# A nanobody against a PadR family regulator

The target is a PadR family transcriptional regulator from an Acidobacteriota bacterium.

Target sequence: MGIRIRLSHPTLAILDALLAHPAQWHHGYAISLQTSIPSGTLYPILMRLDKRGWLETRWENSVPQGRPRRHLYRLTGAGREWAREELRAAQQREFWKPAASQA

Starting nanobody: QVQLVESGGGSVQAGGSLRLSCAASGNTLSSYNLGWFRQAPGKEREGVAALFPKLGATYYADSVKGRFTVSLDNAKNTVYLQMNSLKPEDTALYYCAAKKPIDYNLAGLKPTEHYWGQGTQVTVSA

Predicted structure:
Amino acid sequence: MGIRIRLSHPTLAILDALLAHPAQWHHGYAISLQTSIPSGTLYPILMRLDKRGWLETRWENSVPQGRPRRHLYRLTGAGREWAREELRAAQQREFWKPAASQA
Amino acid sequence: QVQLVESGGGSVQAGGSLRLSCAASGNTLSSYNLGWFRQAPGKEREGVAALFPKLGATYYADSVKGRFTVSLDNAKNTVYLQMNSLKPEDTALYYCAAKKPIDYNLAGLKPTEHYWGQGTQVTVSA
């Protein structure tokens, strides 16, 4: 189980969005819309997850009307297992928080 | 909204057992993360045991592991804490808690709060 790094809320939201349909390929803009994370925050997170082997990427196969090809993203098999454990740990941390830290 | 009522507290000799109950109304407990906390006089409230039905997971504080068991009866909408091999250090006011699981996919998500019971006293004499 290596060293556990506490993930940011935007990262957890991205993982939760990808895990809802783990076999599907997702455009970055669709992830942005679902999570309400702006592109300036989203794409650096996707790049870090990809570099660590948690995501895989590919180009769109065909695009209508000559628009540029865009990257598609999804969790790798190892990424899905890792993401589930990170979301589980986050739920545990939130449950144990002292009541005074909740508004 | 869920309302929680604890029962089953009392006085017991060291080595004895007690079973705490937490009956819920207003909503079904299986849709919440559930658990037990305790607070001894002059100390902060601490987590004792948790049950996350949707994840199928249980968690225990190190000080109670192997002695306490948390469980949920869906038909009675009641969460239990079975406490065995009780020690004087287990003396505290015990609270049942429920908290809605976080859904990170909800735009504008606000932190959910714990719903608490009134507490039930457990006293363990040496």

The starting design sits mainly along the target's helical stretch from Leu87 to Trp96. Binder Phe37 and Ala50 meet target Phe95 and Trp96, CDR2 lies against target Arg88, Gln91 and Gln92, and CDR3 reaches across to a second helix bearing His9, Leu12, Ala13 and Asp16. Numbering is sequential along each chain and follows no antibody scheme.

All structures and outcomes here come from prediction, and no affinity has been measured. Each round makes two binder mutations in the working design, the best so far, so neither can be credited alone.

## CDR2 and the tip of CDR3

Round 1 changes phenylalanine 52 to leucine and asparagine 105 to alanine. Carrying these, the predicted complex appears more stable than the starting one, and both are kept. Leu52 only grazes the target helix, where the ring lay against Gln91, Gln92 and Phe95, but neighboring binder Leu55 gains a backbone hydrogen bond to target Arg88. Ala105 trades a hydrogen bond to target Asp16 for close contact with Asp16 and Ala17. Smaller side chains may let both loops settle closer.

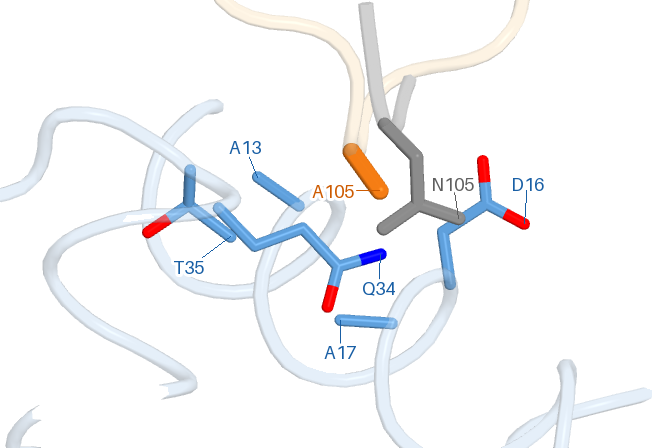
Asparagine 105 to alanine, with the old side chain gray, the new one orange, and target residues including Asp16 and Ala17 blue. The close-ups each come from a single predicted structure, whose polar contacts are dashed; the text follows the consensus of the predictions, so the two can differ.

Round 2 changes isoleucine 102 to valine and alanine 107 to glycine. Relative to the working design, this variant probably binds better in the model, and it takes over. Val102 keeps isoleucine's backbone hydrogen bond to target Gln91 and its contact with Glu94, while position 107 stays peripheral, brushing target Thr35 instead of Gln34 and Ser36. Binder Ala105 gains a backbone hydrogen bond to target Asp16, perhaps through a small adjustment of the loop.

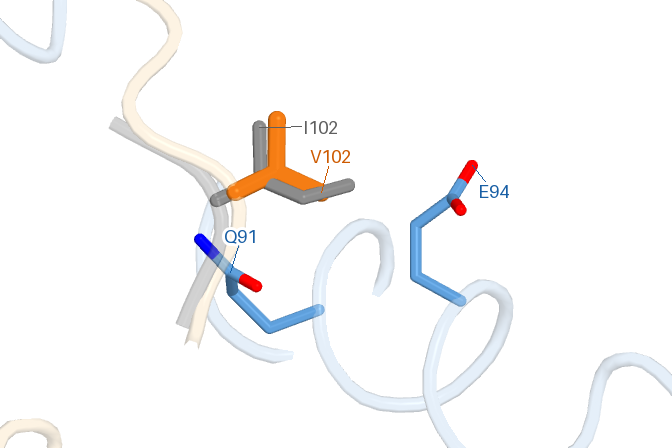
Isoleucine 102 to valine, beside target Gln91 and Glu94.

Round 3 changes alanine 97 to methionine and tyrosine 104 to isoleucine. Against the target, the variant is predicted to perform far worse than the working design, which stays. No reliable pose emerges. Ala97 only skims target Phe95, but Tyr104 spans both target helices, touching His9, Leu12, Ala13, Asp16, Leu87 and Ala90. A short, branched side chain plausibly cannot cover that surface.

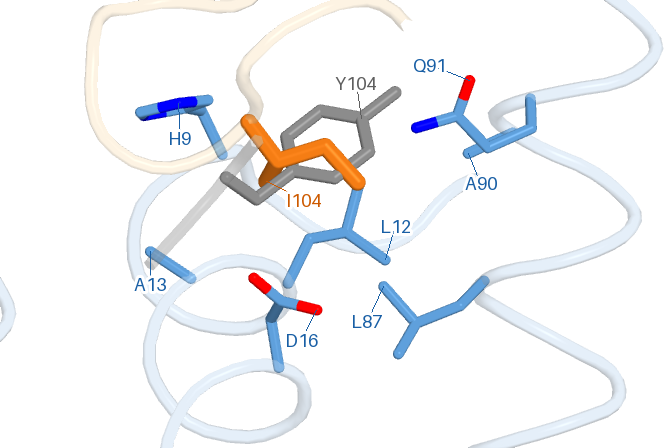
Tyrosine 104 to isoleucine, among target His9, Leu12, Ala13, Asp16 and Leu87.

## The surface around target Arg88

Round 4 changes leucine 52 to methionine and glycine 108 to threonine. What the pair does is sharply reduce predicted binding, and it is dropped. Leu52 by now rests against target Arg88, whereas methionine meets Gln91 and Gln92, and binder Leu55 loses its hydrogen bond to Arg88. Thr108 loses glycine's faint contact with target His9. A looser hold on Arg88 may be responsible, though replacing glycine could also strain CDR3.

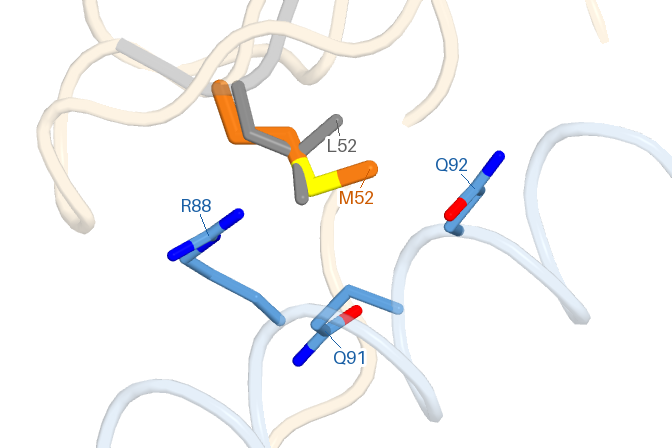
Leucine 52 to methionine, near target Arg88, Gln91 and Gln92.

Round 5 changes tyrosine 59 to glutamine and lysine 99 to phenylalanine. Relative to the working design, these greatly weaken the computed association and are discarded. The variant cannot be placed with confidence. Tyr59 lies against target Arg88 and Gln92, while Lys99 hydrogen bonds to the backbone of target Glu94 and leans on Phe95. Glutamine lacks the broad ring, and phenylalanine's side chain cannot donate that bond, so either could matter.

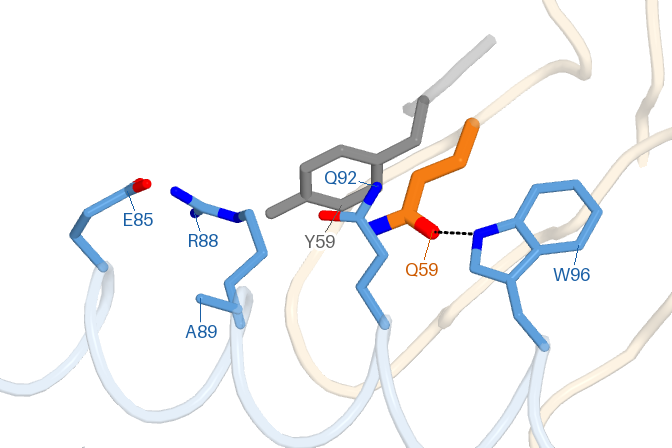
Tyrosine 59 to glutamine, near target Arg88, Gln92 and Trp96.

Round 6 changes glycine 56 to aspartate and returns glycine 107 to alanine. With these, the modelled complex appears more stable than the working design's, and both carry forward. Gly56 only brushes target Arg88, but Asp56 hydrogen bonds to it through the binder backbone. The negative charge may also suit arginine, although no salt bridge appears. Ala107 makes no lasting contact. Binder Leu52 gains target Gln92 and Ala105 gains target Thr35, while Tyr104 lets go of target Asp16 and Ala90.

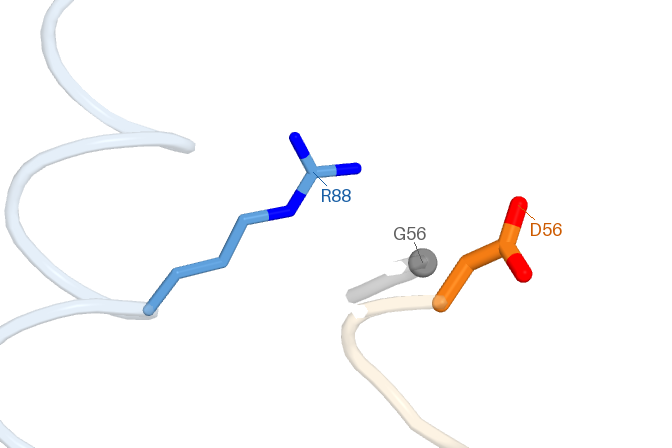
Glycine 56 to aspartate, beside target Arg88.

Round 7 changes aspartate 56 to tyrosine and histidine 114 to threonine. This variant probably binds worse than the working design in the prediction, and is set aside. Tyr56 loses the hydrogen bond and hardly reaches target Arg88. His114 rests against target Phe95 and hydrogen bonds to its backbone, whereas the shorter threonine holds no stable contact. Both ends of the helical site thus seem to loosen.

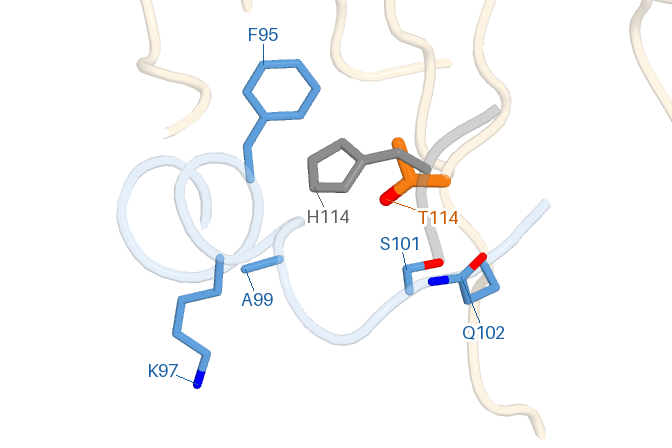
Histidine 114 to threonine, near target Phe95, Lys97 and Ala99.

## Binder position 59 and CDR3

Round 8 changes tyrosine 59 to arginine and proline 101 to isoleucine. The variant is expected to perform far worse against the target, so the working design stands. Arg59 keeps target Gln92 but exchanges Arg88 for Trp96, and binder Leu55 loses its bond to Arg88 and its contacts with target Leu87 and Gln91. CDR2 appears to shift. Ile101 grazes target Gln91 just as proline does, though losing proline may make CDR3 less rigid.

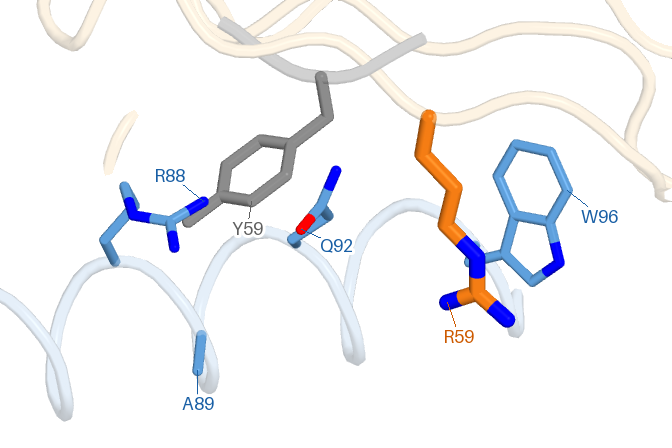
Tyrosine 59 to arginine, with target Arg88, Gln92 and Trp96.

Round 9 changes tyrosine 59 to tryptophan and tyrosine 104 to asparagine. Their effect is to cut predicted binding steeply, and neither is kept. Trp59 also leaves target Arg88 for Trp96, and binder Leu52 loses Arg88 too. Asn104 retains target Leu12 and Ala13 but gives up His9, Leu87 and Gln91, so this small polar residue no longer bridges the helices.

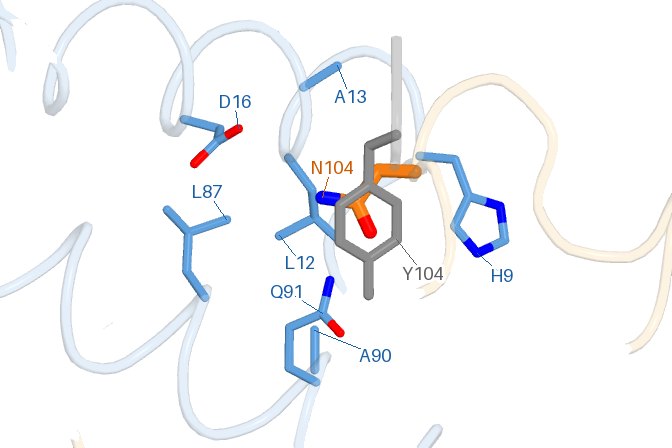
Tyrosine 104 to asparagine, among target His9, Leu12, Ala13, Leu87 and Gln91.

Round 10 changes tyrosine 59 to histidine, again with proline 101 to isoleucine. Compared with the working design, the modelled association weakens greatly, and the pair is dropped. His59 hydrogen bonds to target Gln92 but likewise swaps Arg88 for Trp96, and Ile101 remains marginal. Binder Lys54 gains a salt bridge to target Asp16, while Leu55 and Lys99 lose their hydrogen bonds to target Arg88 and Glu94. The new polar contacts apparently do not make up for those displaced.

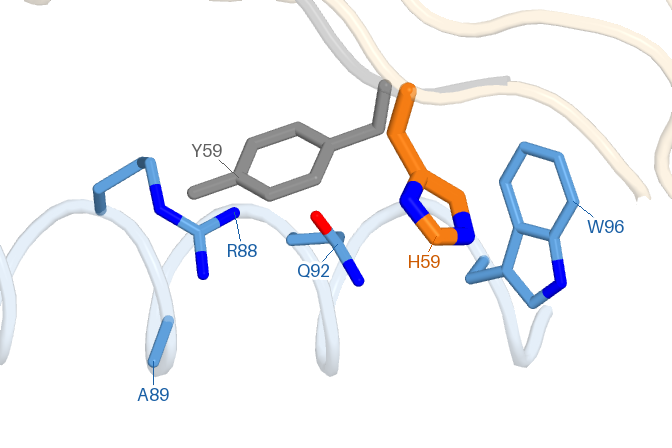
Tyrosine 59 to histidine, near target Arg88, Gln92 and Trp96.

## Around target Phe95

Round 11 changes alanine 50 to tyrosine and histidine 114 to leucine. Carrying them, the predicted complex appears far less stable, and the working design remains. Tyr50 adds target Gln92 to alanine's contacts with Phe95 and Trp96, but binder Leu52 loses Gln92 and Tyr59 loses Arg88, which suggests crowding. Leu114 still touches target Phe95, but its side chain cannot make histidine's hydrogen bond.

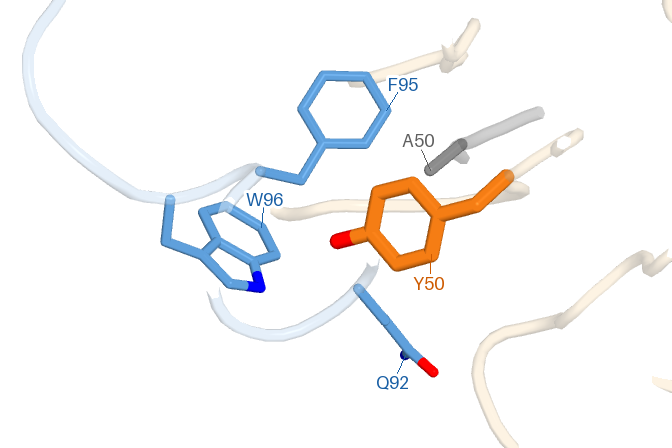
Alanine 50 to tyrosine, against target Gln92, Phe95 and Trp96.

Round 12 changes glycine 35 to lysine and leucine 52 to valine. Relative to the working design, the variant probably binds much worse in the model, and is discarded. It has no dependable pose, so explanations are tentative. Gly35 sits just within reach of target Phe95, where a long, charged side chain may not fit, and valine may be too short to match leucine's contacts with target Arg88 and Gln92.

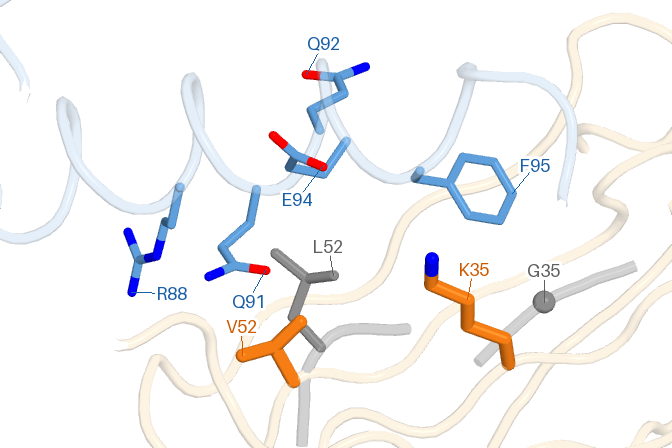
Leucine 52 to valine and glycine 35 to lysine, near target Arg88, Gln92 and Phe95.

Round 13 changes leucine 55 to lysine and lysine 99 to tryptophan. The variant's predicted performance falls far below the working design's, and it is not kept. Its placement is again uncertain. Leu55 nestles against target Leu87, Arg88 and Gln91, where lysine would bring like charges together. Tryptophan, like phenylalanine earlier, may be too bulky to replace Lys99 beside target Glu94 and Phe95.

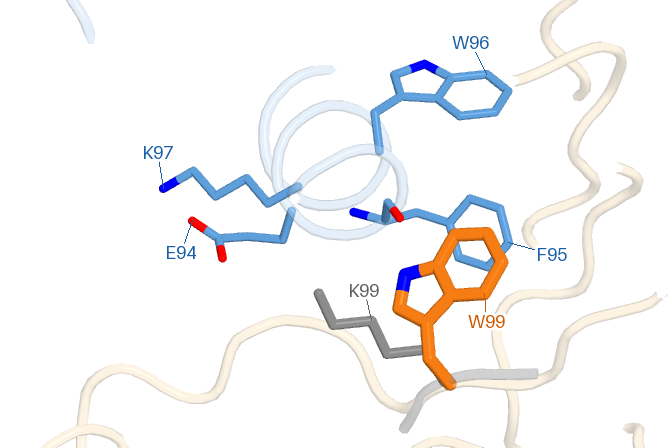
Lysine 99 to tryptophan, laid onto the earlier design's pose, near target Glu94 and Phe95.

## Around target Leu87 and Gln91

Round 14 changes leucine 52 to asparagine and tyrosine 104 to isoleucine. Together they reduce computed binding severely, and both are dropped. As with Ile104 before, the model finds no convincing arrangement. The variant removes both the ring between the target helices and the nonpolar side chain against target Arg88 and Gln92, and either loss could be the cause.

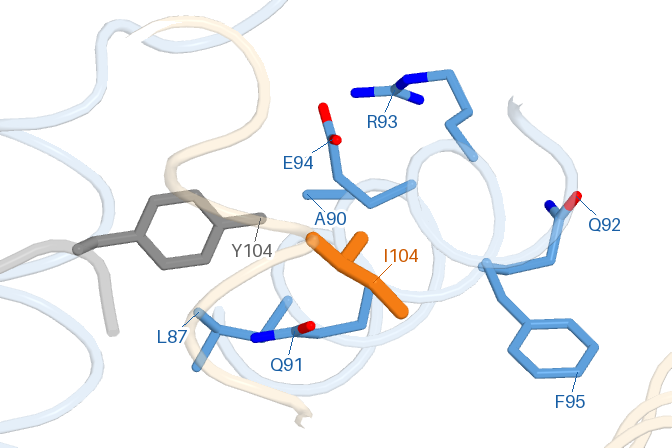
Tyrosine 104 to isoleucine, laid onto the earlier design's pose, with target Leu87, Ala90 and Gln91.

Round 15 changes leucine 34 to isoleucine and tyrosine 104 to phenylalanine. These weaken the predicted association relative to the working design, which is retained. Phe104 keeps all of tyrosine's contacts and adds target Ala90, while Ile34 skims target Phe95 as leucine does. The contacts do not explain the decline. It is milder than with the other variants at 104, consistent with a preference for a ring.

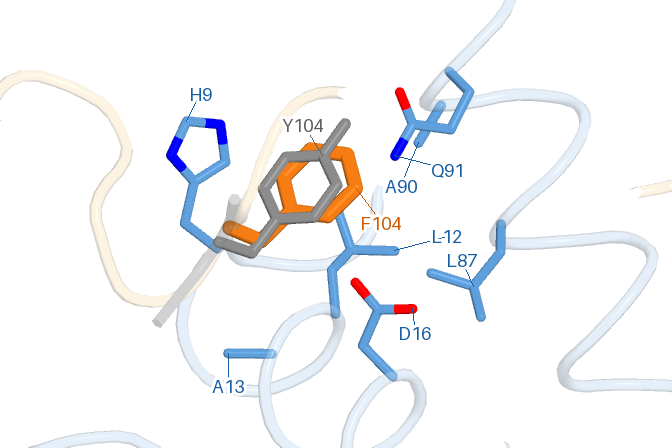
Tyrosine 104 to phenylalanine, among target His9, Leu12, Ala13, Leu87, Ala90 and Gln91.

Round 16 changes leucine 55 to isoleucine and tyrosine 59 to asparagine. With these, the modelled complex appears far less stable, and the working design stays. Ile55 still touches target Arg88 but loses the hydrogen bond, along with Leu87 and Gln91. Asn59 only grazes target Gln92 and Trp96. Binder Leu52 and Ala57 also leave Arg88, suggesting that CDR2 depends on side-chain shape to sit closely.

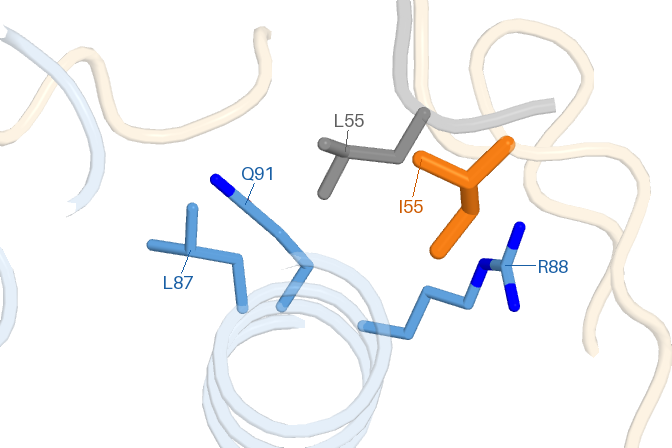
Leucine 55 to isoleucine, beside target Leu87, Arg88 and Gln91.

## The whole interface

The best design is the one from round 6, which differs from the start by Leu52, Asp56, Val102 and Ala105. It is predicted to bind far better than the starting design, with moderate confidence in its interface.

Final nanobody: QVQLVESGGGSVQAGGSLRLSCAASGNTLSSYNLGWFRQAPGKEREGVAALLPKLDATYYADSVKGRFTVSLDNAKNTVYLQMNSLKPEDTALYYCAAKKPVDYALAGLKPTEHYWGQGTQVTVSA

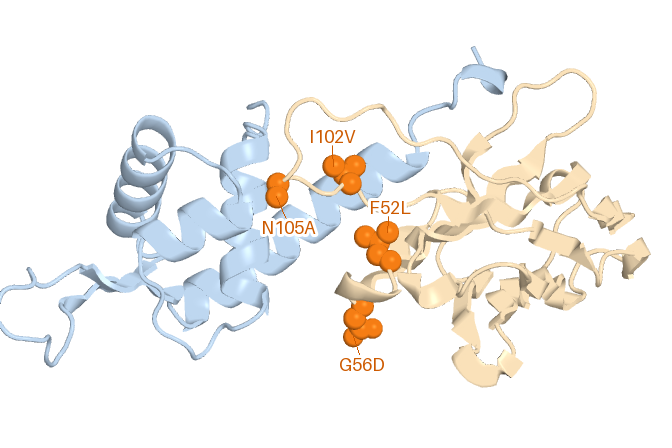
The final complex, with the target pale blue, the binder pale orange and the side chains that differ from the start as orange spheres.

The predictions favor a binder that holds the target helix at both ends. Around target Arg88 they favor leucines at binder 52 and 55, aspartate at 56 and tyrosine at 59, with backbone hydrogen bonds from 55 and 56. Around target Glu94, Phe95 and Trp96 they favor a small Ala50 alongside Phe37, with Lys99 and His114 bonding to the target backbone. Between the target helices they favor an aromatic residue at binder 104, preferably tyrosine, flanked by the compact Val102 and Ala105.

Since the mutations come in pairs, each preference is an inference. The predictions argue against bulk at binder 35, 50 and 99, a nonaromatic residue at 104, replacing Tyr59 or His114, and changes that draw CDR2 away from target Arg88, even when they add contacts elsewhere.